Scientist: The binder covers a stretch of helices and neighboring strands on a winged helix-turn-helix domain-containing protein from unclassified Spirochaetota.

The target sequence is: MSKAAGEDRVVARIAECAETVAGALGEVGEINILRLSEYLGERSALTYQALGWLAHEGRIRYRQSESQVFVSLTEEEKRKHENDKSKRR

The starting design, an 88-residue minibinder, is: MSEEDRRNLLLAYKHLNGFYFTFYLLKKNGSSDLEPLIEPIREARREIRRVLGDDEEFREVEREIRRELKEIYEIDDEEYDEIFRELD

Computed backbone of the complex, before any changes:
Amino acid sequence: MSKAAGEDRVVARIAECAETVAGALGEVGEINILRLSEYLGERSALTYQALGWLAHEGRIRYRQSESQVFVSLTEEEKRKHENDKSKRR
Amino acid sequence: MSEEDRRNLLLAYKHLNGFYFTFYLLKKNGSSDLEPLIEPIREARREIRRVLGDDEEFREVEREIRRELKEIYEIDDEEYDEIFRELD
């Protein structure tokens, strides 16, 4: 396997984690960004990469409360998640 | 890595830095400890930079991030550099 193959795995890993993060946000609604990786049982670095990925896709938003930053799905993404939950899988 | 994957990763990197920047400023004004954030963000940025490399496209993204954040938060280059120096 080459270094190019390793680079492809990095992108795939981030994109996969992004979907996991989105799912978790759909379930909890909102969470402190410093606690997200522990909630997921995932490496913090990967979790923040996934947040960046979701942000560039316009799927999350941040909310400041006092000195804390929370993350949640956008309203459009919340609707998609609610529709998804109503379906048989 | 495809050109689309590279572009998506560059944009994700841009948002990761914007997020850190915003959180850093909130912590600077507030009561919360920034320490738990620093190492994970440093590692995340290093991993992405390792994959992206140091070419003109990446440098353009770095300049864009700086320009946008300086404008949004009305800071100068010295303040900007100080904020990101903590990640090195």

How do they fit together?

Colleague: The binder's first helix runs across the target's Trp53 and His56 toward Tyr62 and Val69. Its second passes Tyr48, Gln49 and Arg43. All structures and outcomes here are computed predictions, with no measured affinities behind them.

Scientist: Take L11M, in the first helix. The binder's Leu11 rests against the target's His56.

Colleague: This change is predicted to boost binding and enters the working design. Met11 still meets His56, and its flexible chain may fit the ring better. The binder's Asp5 also comes near the target's like-charged Asp8, apparently at a tolerable cost.

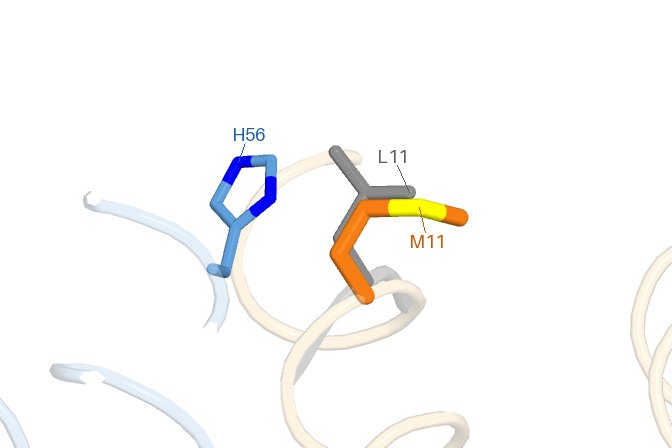
L11M beside His56, with the old side chain gray, the new one orange and target residues blue. These views use one predicted model apiece and draw its polar contacts as dashes; the text counts only contacts that most of the models share.

Scientist: What about I41Y with I48V? In the second helix, Ile41 touches the target's Tyr48, and Ile48 its Gln49.

Colleague: The pair scores far below the working design, with no reliable placement on the target. Tyrosine may crowd one spot, or valine leave a gap at the other.

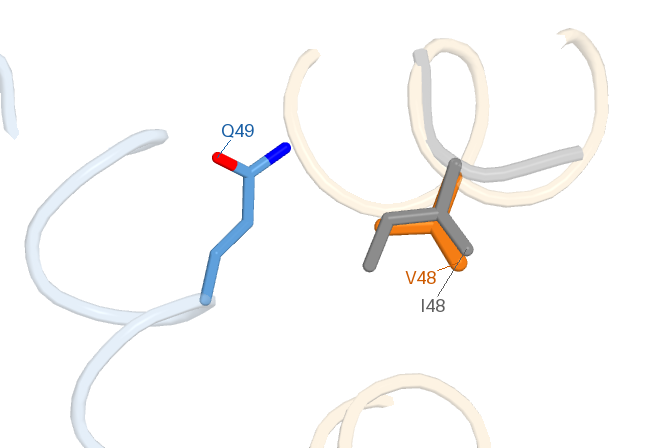
I48V near the target's Gln49, with the variant overlaid on the earlier pose.

Scientist: Then F23H and S31R? Phe23 lies against the target's Ile33 and Val69, while Ser31, in the loop between the helices, touches its Ser67.

Colleague: That variant is much inferior by the score, and its position is uncertain. Polar histidine may suit that greasy patch poorly, or the loop may not accommodate arginine.

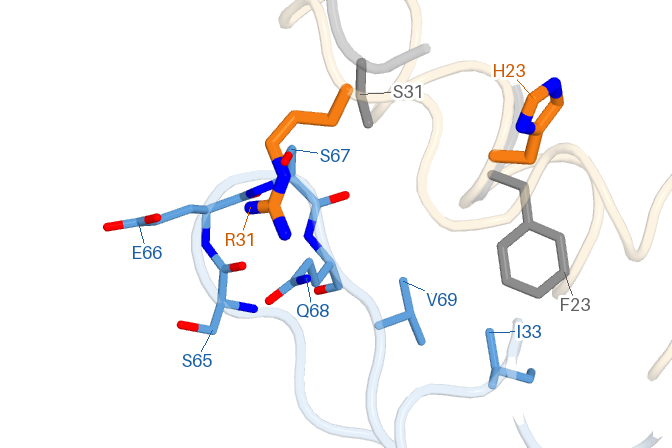
F23H and S31R overlaid on the earlier pose, near target residues including Ile33, Ser67 and Val69.

Scientist: How about L34K with A44G? The binder's Leu34 meets the target's own Leu34. Ala44 sits against the target's Ala45 and Gln49, its backbone hydrogen-bonding to the latter.

Colleague: Together they are predicted to diminish binding sharply, and no dependable complex emerges. Lysine brings charge to a hydrophobic contact, while glycine removes a methyl group and tends to loosen helices. Either could be responsible.

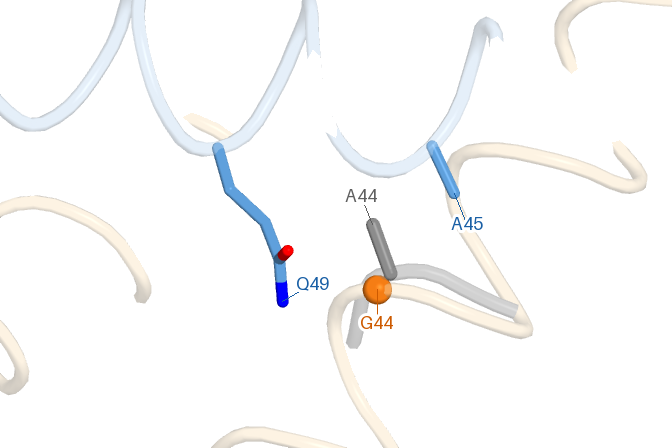
A44G beside the target's Ala45 and Gln49.

Scientist: Consider L26I and E43D. Leu26 touches the target's Gln64 and Ser67. Glu43 forms a salt bridge with its Arg43 and leans on its Ala45.

Colleague: These score far below the working design, without a trustworthy pose. Aspartate keeps the charge but may be too short for the bridge, although this pairing cannot separate that from isoleucine's effect.

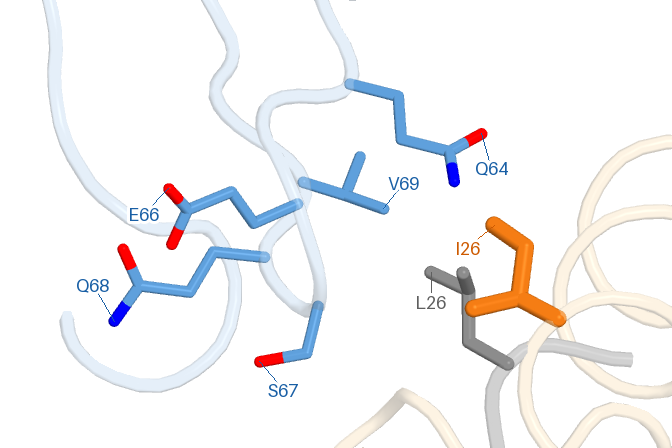
L26I among the target's Gln64, Glu66, Ser67, Gln68 and Val69.

Scientist: And T22F with D54V? Thr22, in the first helix, only grazes the target's Gln64 and Val69. Asp54, in a loop, has no lasting target contact.

Colleague: The variant is greatly superior by the score, so both changes join Met11 in the working design. Phe22 settles against Val69, plausibly covering hydrophobic surface that threonine hardly reaches. Val54 stays clear of the target, and the binder's Asp5 is no longer close to the target's Asp8. Phenylalanine offers the simpler explanation, but its share isn't isolated.

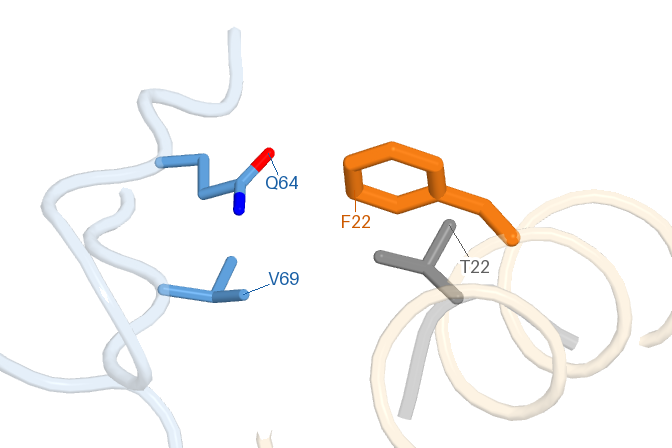
T22F beside the target's Gln64 and Val69.

Scientist: Suppose we take M11L and L26N. Met11 contacts the target's His56, and Leu26 its Gln64.

Colleague: Predicted binding is greatly diminished. Leu11 still touches His56, and Asn26 adds a hydrogen bond to Gln64, but the binder's His15 loses the target's Gly52. Undoing the helpful methionine probably contributes, and an exposed hydrogen bond may not repay the loss of leucine's nonpolar bulk.

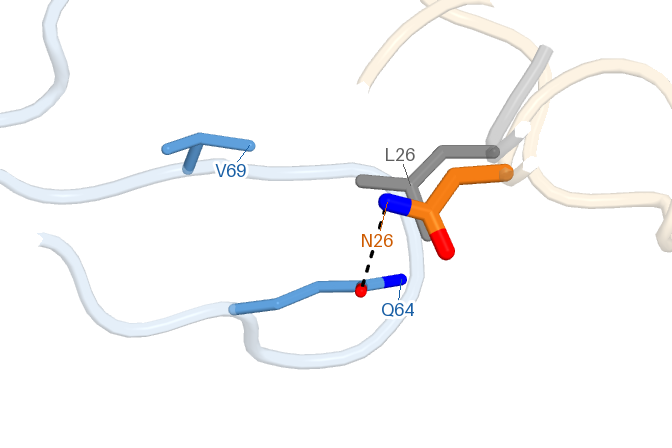
L26N near the target's Gln64 and Val69.

Scientist: What happens with L9F and F19Q, both in the first helix? Leu9 brushes the target's Val11, Ile14 and Trp53. Phe19 nestles against its Tyr48 and Tyr62.

Colleague: They score well below the working design, and the binder has no clear placement. Glutamine removes a ring from between aromatic neighbors, a plausible cause, though added bulk at position 9 could also matter.

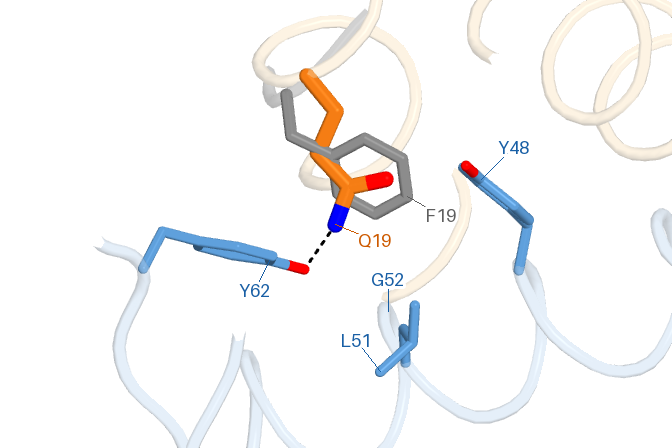
F19Q among the target's Tyr48, Leu51, Gly52 and Tyr62.

Scientist: Take S31L alone. That loop serine touches the target's Ser67.

Colleague: By the score, it is far inferior. Yet Leu31 keeps the contact and hydrogen-bonds to Ser67 through its backbone, while the binder's Ile41 gains contact with the target's Tyr48. The contacts don't explain the drop. Perhaps the loop needs a small polar residue to hold its shape.

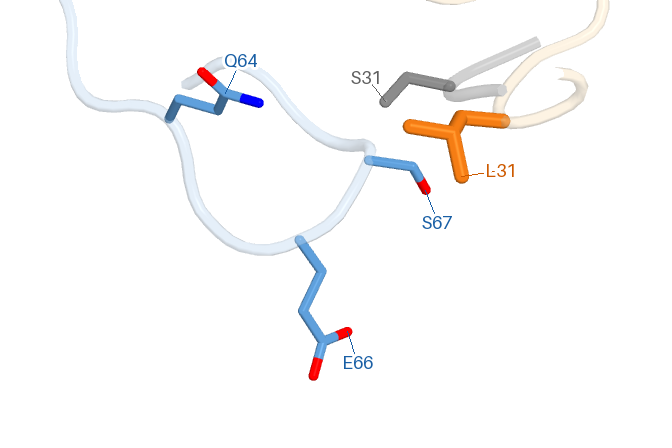
S31L near the target's Gln64, Glu66 and Ser67.

Scientist: How do F23Y and D33K fare? Phe23 covers the target's Ile33 and Val69. Asp33, early in the second helix, skims its Leu34 and Ser67.

Colleague: They are predicted to diminish binding severely, leaving the arrangement unresolved. Tyrosine, like histidine before it, adds polarity at a hydrophobic patch, but the charge reversal at position 33 is also a candidate.

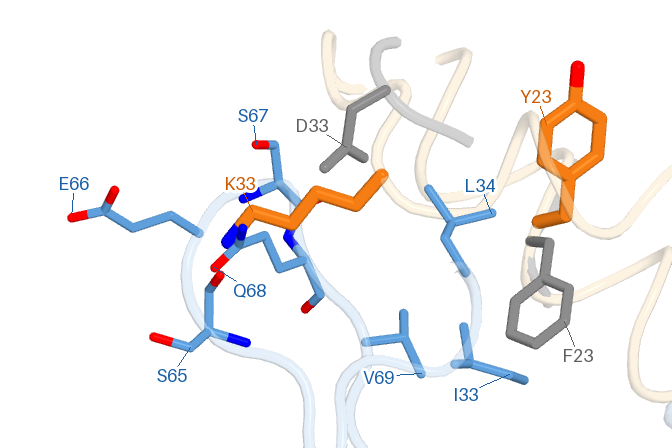
F23Y and D33K overlaid on the earlier pose, near target residues including Ile33, Leu34, Ser67 and Val69.

Scientist: And L9E with L34Y? Leu9 lightly touches the target's Val11, Ile14 and Trp53, and the binder's Leu34 now just grazes the target's Ser67.

Colleague: This pair falls far below the working design in score, again without a credible pose. Such light contacts explain little. Both leucines may support the binder's own fold, which charge or bulk could disturb.

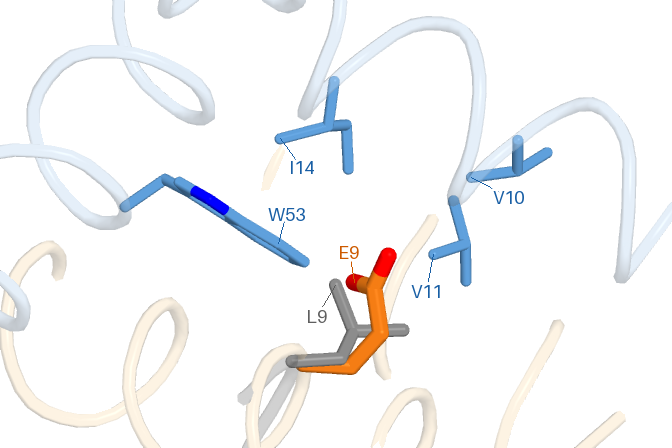
L9E overlaid on the earlier pose, near the target's Val10, Val11, Ile14 and Trp53.

Scientist: What of P40N and V51F, in the second helix? Pro40 rests on the target's Ser44 and Tyr48, and Val51 on its Glu7 and Val10.

Colleague: The combination is much inferior by the score, and where it sits is unclear. Asparagine gives up proline's compact nonpolar ring against the tyrosine, while phenylalanine may be too large for valine's place.

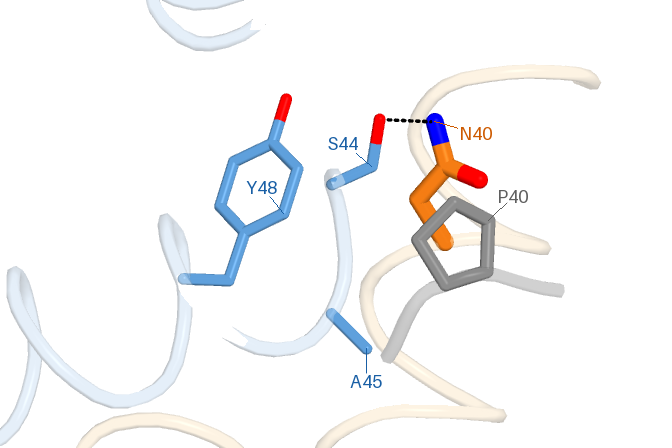
P40N beside the target's Ser44, Ala45 and Tyr48.

Scientist: Now L26M with L37A. Leu26 meets the target's Gln64, and Leu37, in the second helix, spans its Leu34 and Tyr48.

Colleague: The score is about level, and the working design stays as it is. Met26 shifts to Ser67, Ala37 keeps only Tyr48, and the binder's Phe23 loses Val69. Meanwhile its Leu16 and Ile41 pick up the target's Gln49 and Tyr48, respectively, and its Asp5 nears the target's Asp8 again. Gains and losses may cancel.

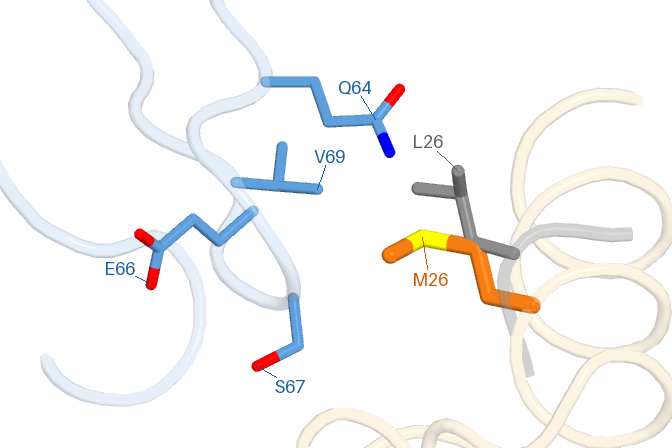
L26M near the target's Gln64, Glu66, Ser67 and Val69.

Scientist: What about L26F and S31N? Leu26 lies against the target's Gln64, and Ser31 against its Ser67.

Colleague: A large drop in binding is predicted, with no settled pose. The ring may crowd the target's strands and their connecting loop, or even asparagine may be a poor substitute for serine.

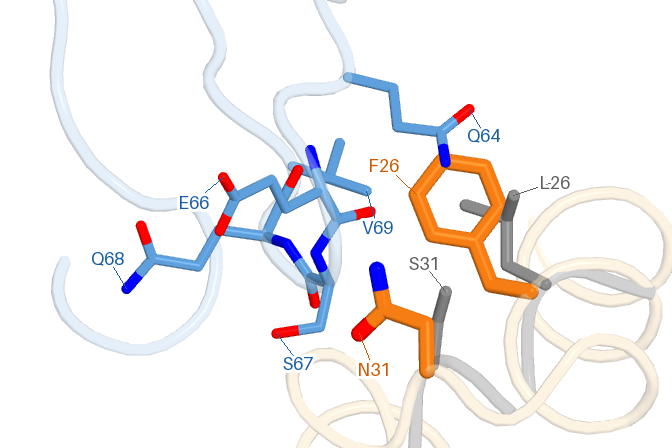
L26F and S31N overlaid on the earlier pose, near the target's Gln64 through Val69, including Ser67.

Scientist: Then H15Y with S31A? His15, midway along the first helix, fits against the target's Gly52, Ala55 and His56. Ser31 touches its Ser67.

Colleague: This variant scores far below the working design. Tyr15 retains Ala55 and His56 but loses Gly52, perhaps because the larger ring cannot sit as close. Ala31 still reaches Ser67, though the missing hydroxyl could matter to the loop.

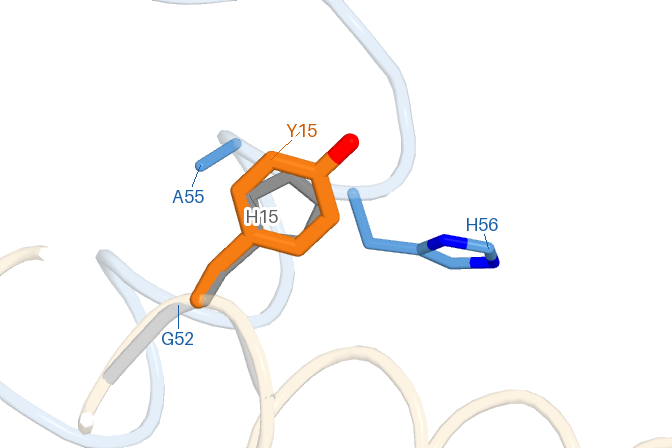
H15Y beside the target's Gly52, Ala55 and His56.

Scientist: How does L26I do with P36N? Leu26 contacts the target's Gln64, while Pro36, in the second helix, makes no persistent target contact.

Colleague: The pair is predicted to boost binding, and both changes enter the working design. Ile26 touches Gln64 and Ser67, while Asn36 stays off the target. The binder's Phe19 reaches the target's Ile33, and Phe23 its Leu34. The binder's Lys27 hydrogen-bonds to the backbone of Ser67, which Ser31 leaves.

Isoleucine's branching or the removal of a proline may reseat the helices. This also points toward E43D as the trouble in the earlier L26I pairing, though the surrounding sequence differs.

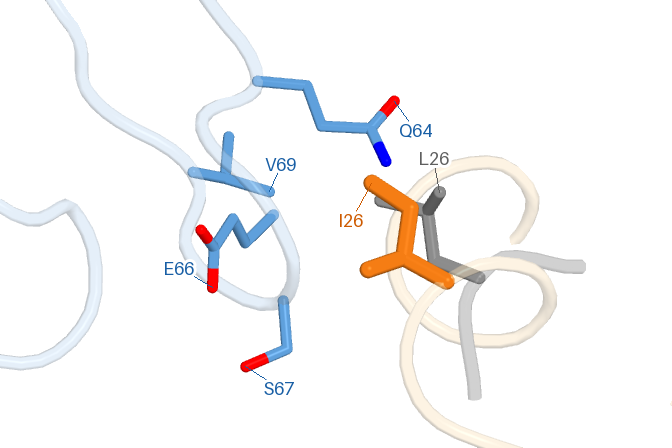
L26I beside the target's Gln64, Glu66, Ser67 and Val69.

Scientist: And H15D alone? His15 still lies against the target's Gly52, Ala55 and His56.

Colleague: It is far inferior by the score. Asp15 touches Ala55 and hydrogen-bonds to the backbone of His56, but loses Gly52, as tyrosine does. The binder's Lys27 lets go of Ser67 and Phe23 loses the target's Leu34, with the binder's Ser31 and Leu34 taking over those respective partners. Histidine's size and flat shape seem to suit this shallow spot.

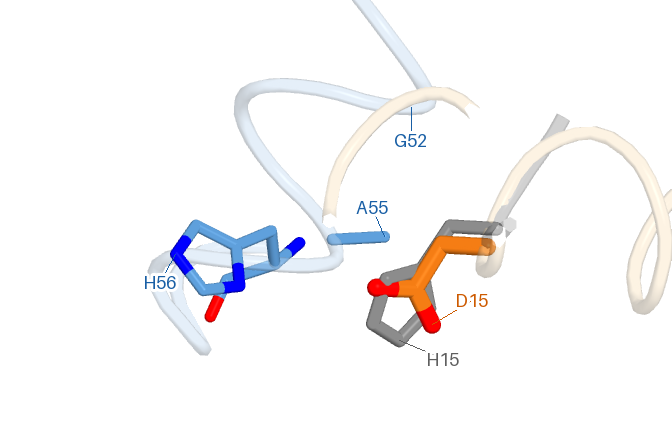
H15D beside the target's Gly52, Ala55 and His56.

Scientist: Which design comes out best overall?

Colleague: The one carrying L11M, T22F, L26I, P36N and D54V. It scores far above the starting design, and its interface is predicted with confidence.

Its sequence is: MSEEDRRNLLMAYKHLNGFYFFFYLIKKNGSSDLENLIEPIREARREIRRVLGVDEEFREVEREIRRELKEIYEIDDEEYDEIFRELD

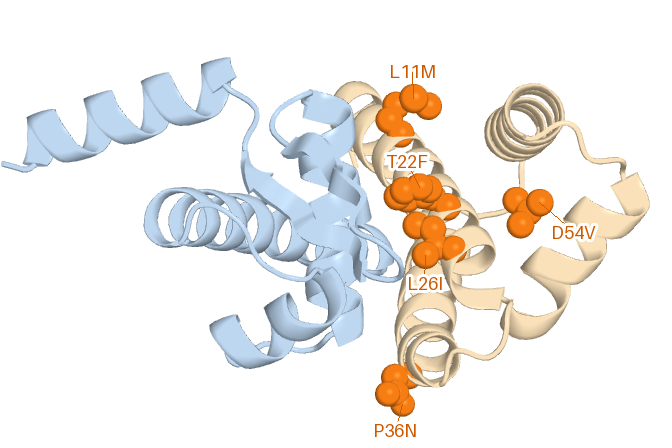
The whole final complex, with the target pale blue, the binder pale orange and side chains that differ from the start as orange spheres.

Scientist: So what does this target want from a binder?

Colleague: The predictions favor a largely hydrophobic first helix. Met11 suits the target's His56, and His15 fits over its Gly52 and Ala55. Phenylalanines at 19, 22 and 23 cover the patch formed by the target's Ile33, Leu34, Tyr48, Tyr62 and Val69. Position 26 does well with a medium-sized nonpolar chain, isoleucine in the best design, beside Gln64 and Ser67.

In the second helix, they favor keeping Pro40 and Ile41 against the target's Tyr48, Ala44 and Ile48 against its Gln49, and the long acidic Glu43 reaching its Arg43. That evidence comes from paired changes, so each assignment is tentative.

The clearest things to avoid are aspartate at 15 and leucine at 31, and every variant replacing Ser31 fares poorly. More tentatively, avoid polar groups at 19 and 23, extra bulk at 41 and 51, and giving up close packing for a hydrogen bond.